# Side-chain changes in a minibinder against a Bacillota AraC-family regulator

A phenylalanine projecting from a helix was the most distinctive residue of the site on the target, an AraC-family transcriptional regulator from Bacillota (the sequence used may be a single domain). All structures and binding effects described here were predicted by computation, and none was measured in an experiment.

Target sequence: MSVKTIENMVNWIEDNIMRNPTLTEMSNYVGYSPFYCSSKFHENVGVTFKQYISKRRLSLAAIKVKDTKVRFLDIALKYGFSSQEAFTRAFVATYGCTPNQYRKRLTNIQLYMKPNVFPVPQNETLSD

Starting minibinder, 64 residues: MREEIEALIRFAEAIGDEATRDVLRILRNARGVTKRELRTFLRIQAEESESGRQLFELFLRMQQ

Here is the predicted structure of the unmutated complex.
């Protein structure tokens, strides 16, 4: 699978992050089987398809927590959490503080960013 | 191996993992799917979720 195809998978997920993207939908978009996409995404991105979506959604929610006065319940629901309580638990588990604590602090936390989909080990061993 | 995939589909449906069920239905209809490919997919699902872990365990039990 080409580096361009891996990039297309990540970009498609980012474009659809708020619309409940599925592995089947992504695989249809890039034109490979779901098995192959699942395997190659995990190998090249370093997390599973659903883990990537969860990490990115939580990071986008954290940006909203810091940059706006939007209520935490509304942020939680927008980013796919079933409740404010579920959002708070995930936020604390990931960042070590509550959304309210983060909103009040001056420093930013380390967010999960869209990865560089071109991991650059000098020896690409599986791409021919 | 069709019987193994059918059992996994029924289990995925029973536990509400519709996304995995849909992938397994596609693979049931595909030609040339190997046990290695199925195992790899389910191992990744096990890392991803509790439902994936349950499906992977069922698959392993069906192997022996």
């Amino acid at each position: 699978m080409s580096v361009k195809t891996i990039e297309n998978m990540v970009n498609w997920i980012e474009d659809n992050i708020m619309r409940n993207p599925t592995l089947t939908e992504m695989s249809n978009y890039v034109g490979y089987s779901p098995f192959y996409c699942s395997s190659k995404f995990h190998e090249n991105v370093g997390v599973t398809f659903k883990q990537y979506i969860s990490k990115r959604r939580l990071s986008l929610a954290a940006i909203k927590v810091k940059d706006t006065k939007v209520r935490f319940l509304d942020i939680a629901l927008k980013y796919g959490f079933s409740s404010q309580e579920a959002f708070t638990r995930a936020f604390v588990a990931t960042y070590g503080c509550t959304p309210n604590q983060y909103r009040k602090r001056l420093t930013n936390i380390q967010l999960y960013m869209k990865p560089n989909v071109f991991p650059v080990p000098q020896n690409e061993t599986l791409s021919d | 191996m069709r019987e193994e995939i059918e059992a996994l589909i029924r289990f995925a449906e029973a536990i509400g993992d519709e996304a995995t069920r849909d992938v397994l239905r596609i693979l049931r209809n595909a030609r040339g799917v190997t046990k290695r490919e199925l195992r790899t997919f389910l191992r990744i699902q096990a890392e991803e979720s509790e439902s994936g872990r349950q499906l992977f365990e069922l698959f392993l039990r069906m192997q022996q």

In the starting model, that phenylalanine, target F35, was surrounded by binder L27, V33, E37, L38 and F41. Binder helix 2 lay against the neighbouring target P34, while helix 3 extended past target H42, T48 and K50. Each variant was compared with the parent sequence, meaning the best design at that point.

## E47N

Computed binding went down sharply with E47N. In binder helix 3, E47 had hydrogen-bonded to target H42, rested against H42 and T48, and made a backbone hydrogen bond to Q51. The variant could not be placed reliably on the target. Asparagine is shorter and uncharged, and may have failed to reach the histidine.

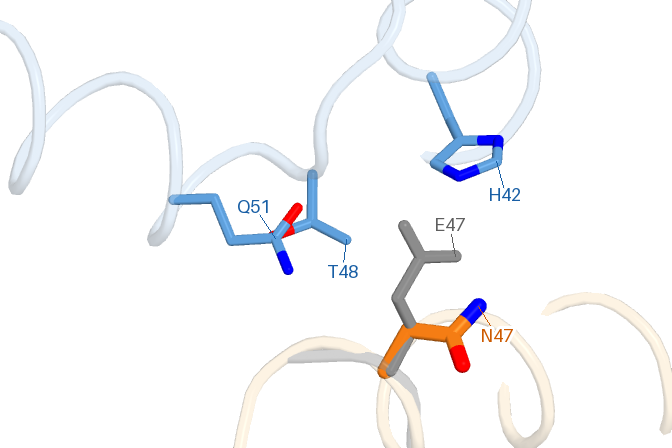
Binder change E47N, overlaid on the parent pose, with the old side chain gray, the new one orange, and target H42, T48 and Q51 blue. Dashes in these pictures mark polar contacts in a single prediction; the text follows the consensus of the predictions, so the two can differ.

## V23Y

V23Y caused a large fall in computed binding. Binder V23, in helix 2, had made a nonpolar contact with target P34. No dependable binding mode emerged with tyrosine, whose ring was perhaps too large for the space beside the proline.

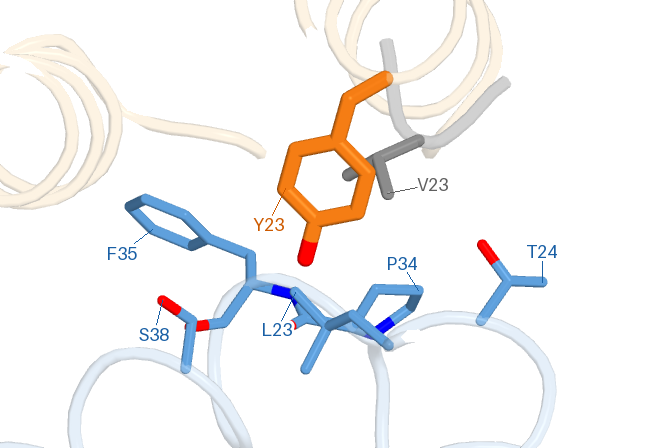
Binder change V23Y with target L23, T24, P34, F35 and S38.

## I44Y

With I44Y, computed binding dropped steeply. Binder I44, in helix 3, had nestled against target S39, H42 and T48. The variant's position was uncertain, possibly because this patch could not accommodate a long, rigid aromatic side chain.

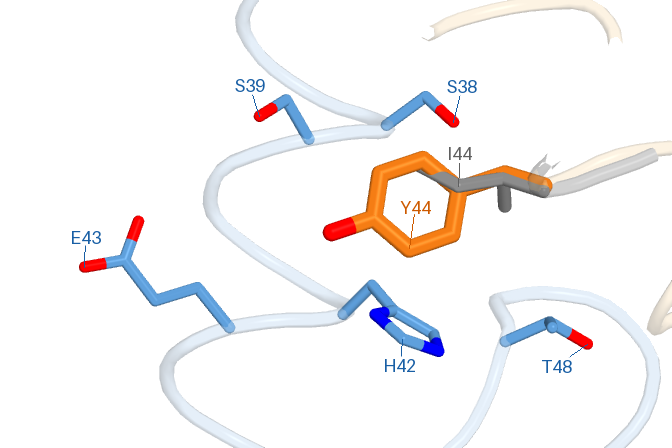
Binder change I44Y, overlaid on the parent pose, near target S39, H42 and T48.

## E47T

E47T sent computed binding far down, and the modelled complex became unreliable. Threonine can form hydrogen bonds, but like asparagine it lacks the length and charge that probably let binder E47 engage target H42.

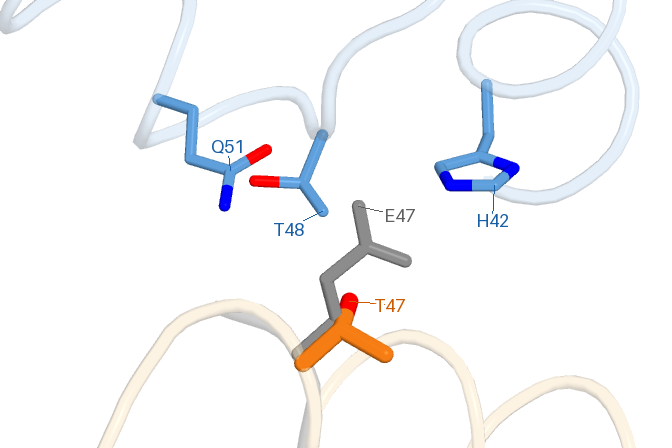
Binder change E47T, overlaid on the parent pose, with target H42, T48 and Q51.

## Q45S

Computed binding fell greatly with Q45S. Binder Q45, in helix 3, had only grazed target S38, yet the serine variant had no well-defined placement. So marginal a contact did not explain the loss.

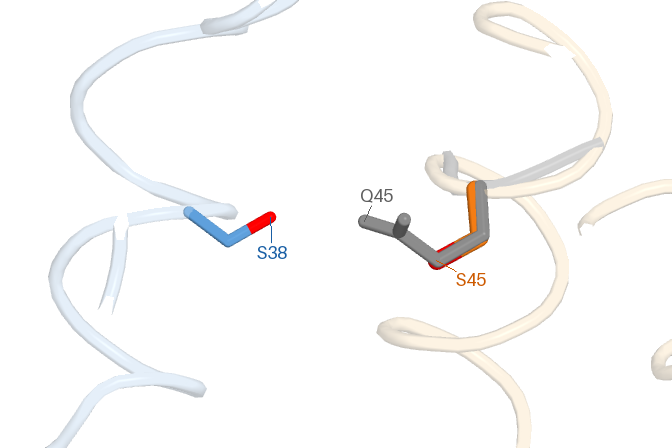
Binder change Q45S, overlaid on the parent pose, beside target S38.

## E47G

E47G lowered computed binding by a wide margin and left the docking uncertain. Glycine removed the binder side chain that had met target H42 and T48, and its flexibility may also have loosened helix 3.

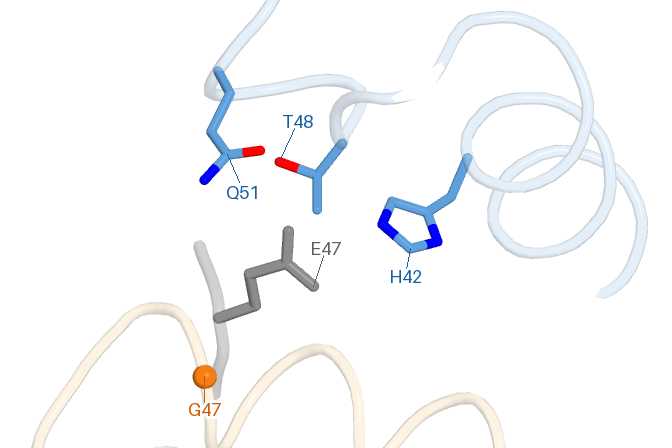
Binder change E47G with target H42, T48 and Q51.

## V33I

After V33I, computed binding went down markedly. Binder V33 had touched target F35 from the loop between helices 2 and 3, and the variant gave no trustworthy complex. Isoleucine is just one carbon larger, which suggested little spare room beside the ring.

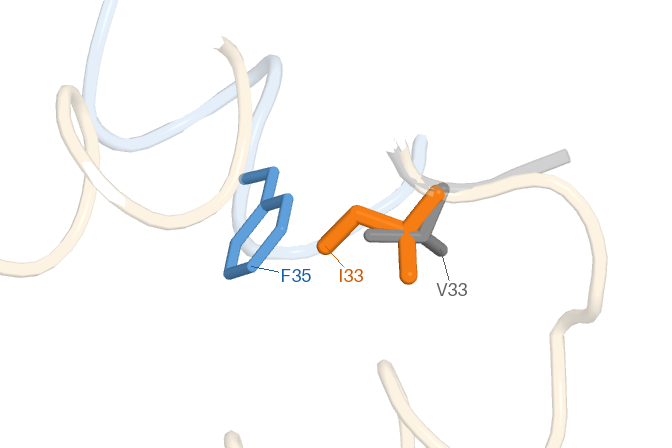
Binder change V33I, overlaid on the parent pose, beside target F35.

## F11E

Computed binding went up with F11E, and this variant became the parent sequence. Binder position 11, in helix 1, had no persistent contact with the target as either residue, so contacts did not account for the gain. Exchanging an aromatic ring for a carboxylate may have acted through the binder's fold or overall charge.

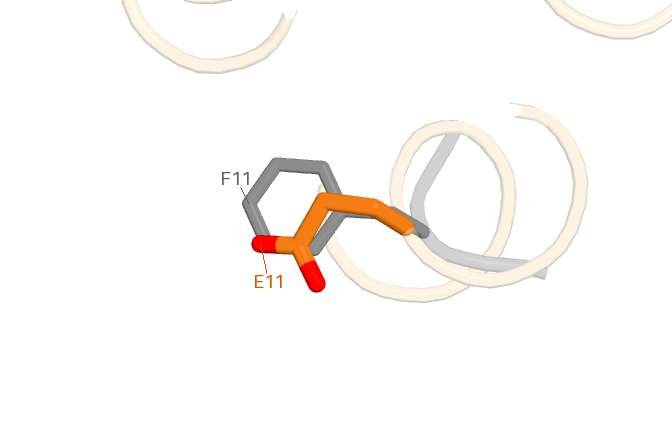
Binder change F11E, with no target residue close enough to be drawn.

## A19D

A19D raised computed binding greatly and joined F11E in the parent sequence. Binder A19, in helix 2, had only brushed target K50, whereas the aspartate lay against that lysine and formed a salt bridge with it. Pairing these opposite charges was the likely source of the gain, and it gave helix 2 a hold on a residue that binder E48 also contacted.

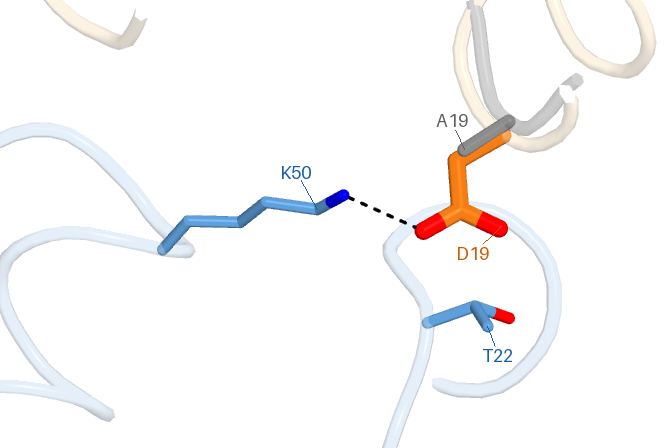
Binder change A19D with target T22 and K50.

## I26V

I26V left computed binding about level and was not carried forward. Binder I26, in helix 2, had touched target T24 and P34. The smaller valine kept only P34, while binder V23 gained a contact with target L23 that may have offset the loss.

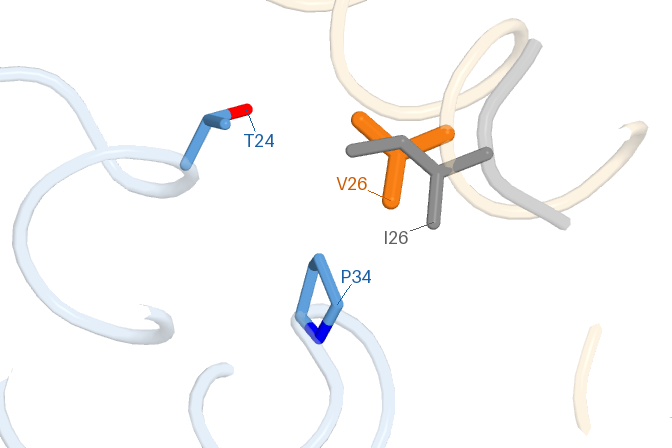
Binder change I26V with target T24 and P34.

## E48Q

Computed binding dropped far below that of the parent sequence with E48Q. Binder E48, in helix 3, had lain against target T48 and K50, hydrogen-bonding to T48 and to the K50 backbone. The variant had no reliable placement. Glutamine has nearly the same shape but is neutral, so those bonds probably depended on the charged carboxylate, a stronger acceptor.

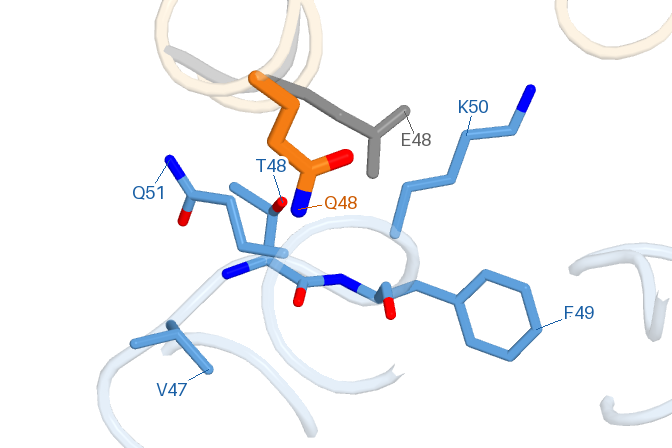
Binder change E48Q, overlaid on the parent pose, near target T48, F49 and K50.

## I44Q

I44Q brought a steep decline in computed binding, with no convincing bound arrangement. A flexible, polar glutamine presumably could not replace the compact hydrocarbon that binder I44 had set against target S39, H42 and T48.

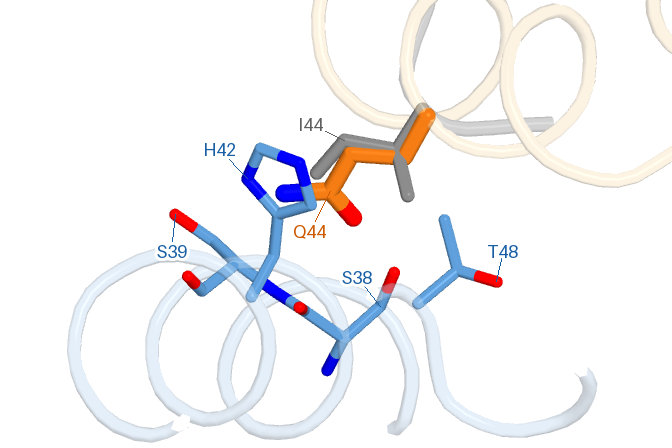
Binder change I44Q, overlaid on the parent pose, with target S38, S39, H42 and T48.

## I44N

With I44N, computed binding again went far down, and the binder's position was unresolved. Tyrosine, glutamine and asparagine differ in size, but all add a polar group and lose the shape of isoleucine. The target's H42 ring and T48 thus appeared to prefer an aliphatic partner, despite being polar residues themselves.

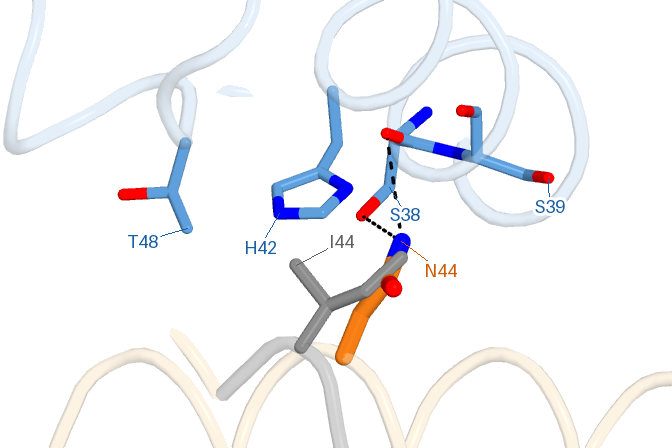
Binder change I44N with target S38, S39, H42 and T48.

## E48D

E48D reduced computed binding severely. The binder's aspartate still hydrogen-bonded to target T48 and touched T48 and K50, but the bond to the K50 backbone was gone. Because the charge was unchanged, the extra reach of glutamate seemed to matter as well.

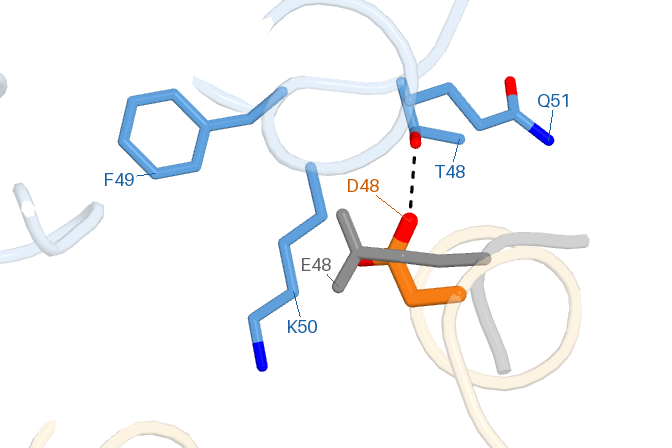
Binder change E48D with target T48, F49, K50 and Q51.

## E48H

Computed binding fell heavily with E48H, and the variant could not be docked with confidence. Histidine offers a bulky, mostly neutral ring where binder E48 had bonded to target T48 and K50. All the replacements at this position were consistent with a need for both negative charge and sufficient length.

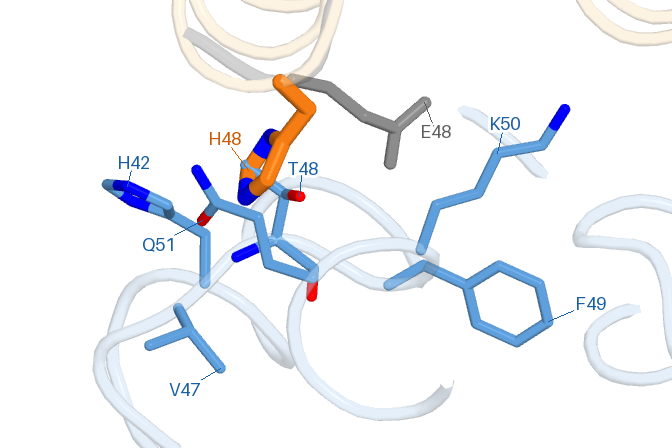
Binder change E48H, overlaid on the parent pose, near target H42, T48 and K50.

## R25A

R25A moved computed binding up and was kept. Neither residue at binder position 25, in helix 2, held a lasting contact with the target, but the surrounding interface shifted. Binder D22 came to rest on target T22 and hydrogen-bonded to the backbone of L23 and T24. Meanwhile, binder D19, V23 and L27 lost their close packing with target K50, P34 and F35, respectively, although the D19 salt bridge survived. Removing the arginine may have freed D22, about a helical turn away, to face the target.

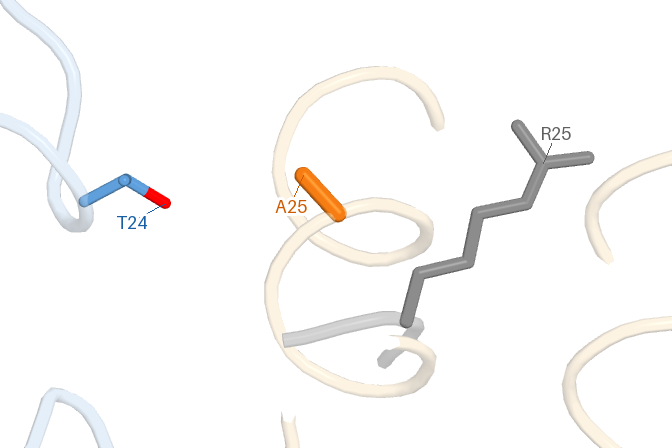
Binder change R25A near target T24, with the earlier binder overlaid on the new pose.

## The final design and what the predictions favored

The best design overall was F11E/A19D/R25A. Its computed binding was far above that of the starting design, and its interface was predicted with confidence.

Final sequence: MREEIEALIREAEAIGDEDTRDVLAILRNARGVTKRELRTFLRIQAEESESGRQLFELFLRMQQ

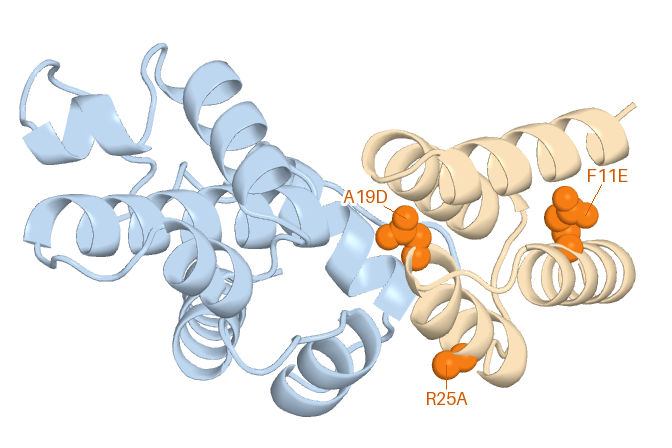
The final complex, with the target pale blue, the binder pale orange, and the F11E/A19D/R25A side chains as orange spheres.

The predictions favored a close-fitting nonpolar surface around target F35, supplied in the final design by binder I26, A30, V33 and F41. Along binder helix 3, they favored isoleucine at 44 against target H42 and T48, glutamate at 47 to bond with H42, and glutamate at 48 to reach T48 and the backbone of F49 and K50. On binder helix 2, they favored aspartate at 19 to pair with target K50, and aspartate at 22 to bond with L23 and T24. Glutamate at binder position 11 and alanine at 25 appeared to help indirectly.

Valine was tolerated at binder position 26. The predictions argued against added bulk at 23 or 33, polar or aromatic residues at 44, serine at 45, and shortening or neutralizing the glutamates at 47 and 48.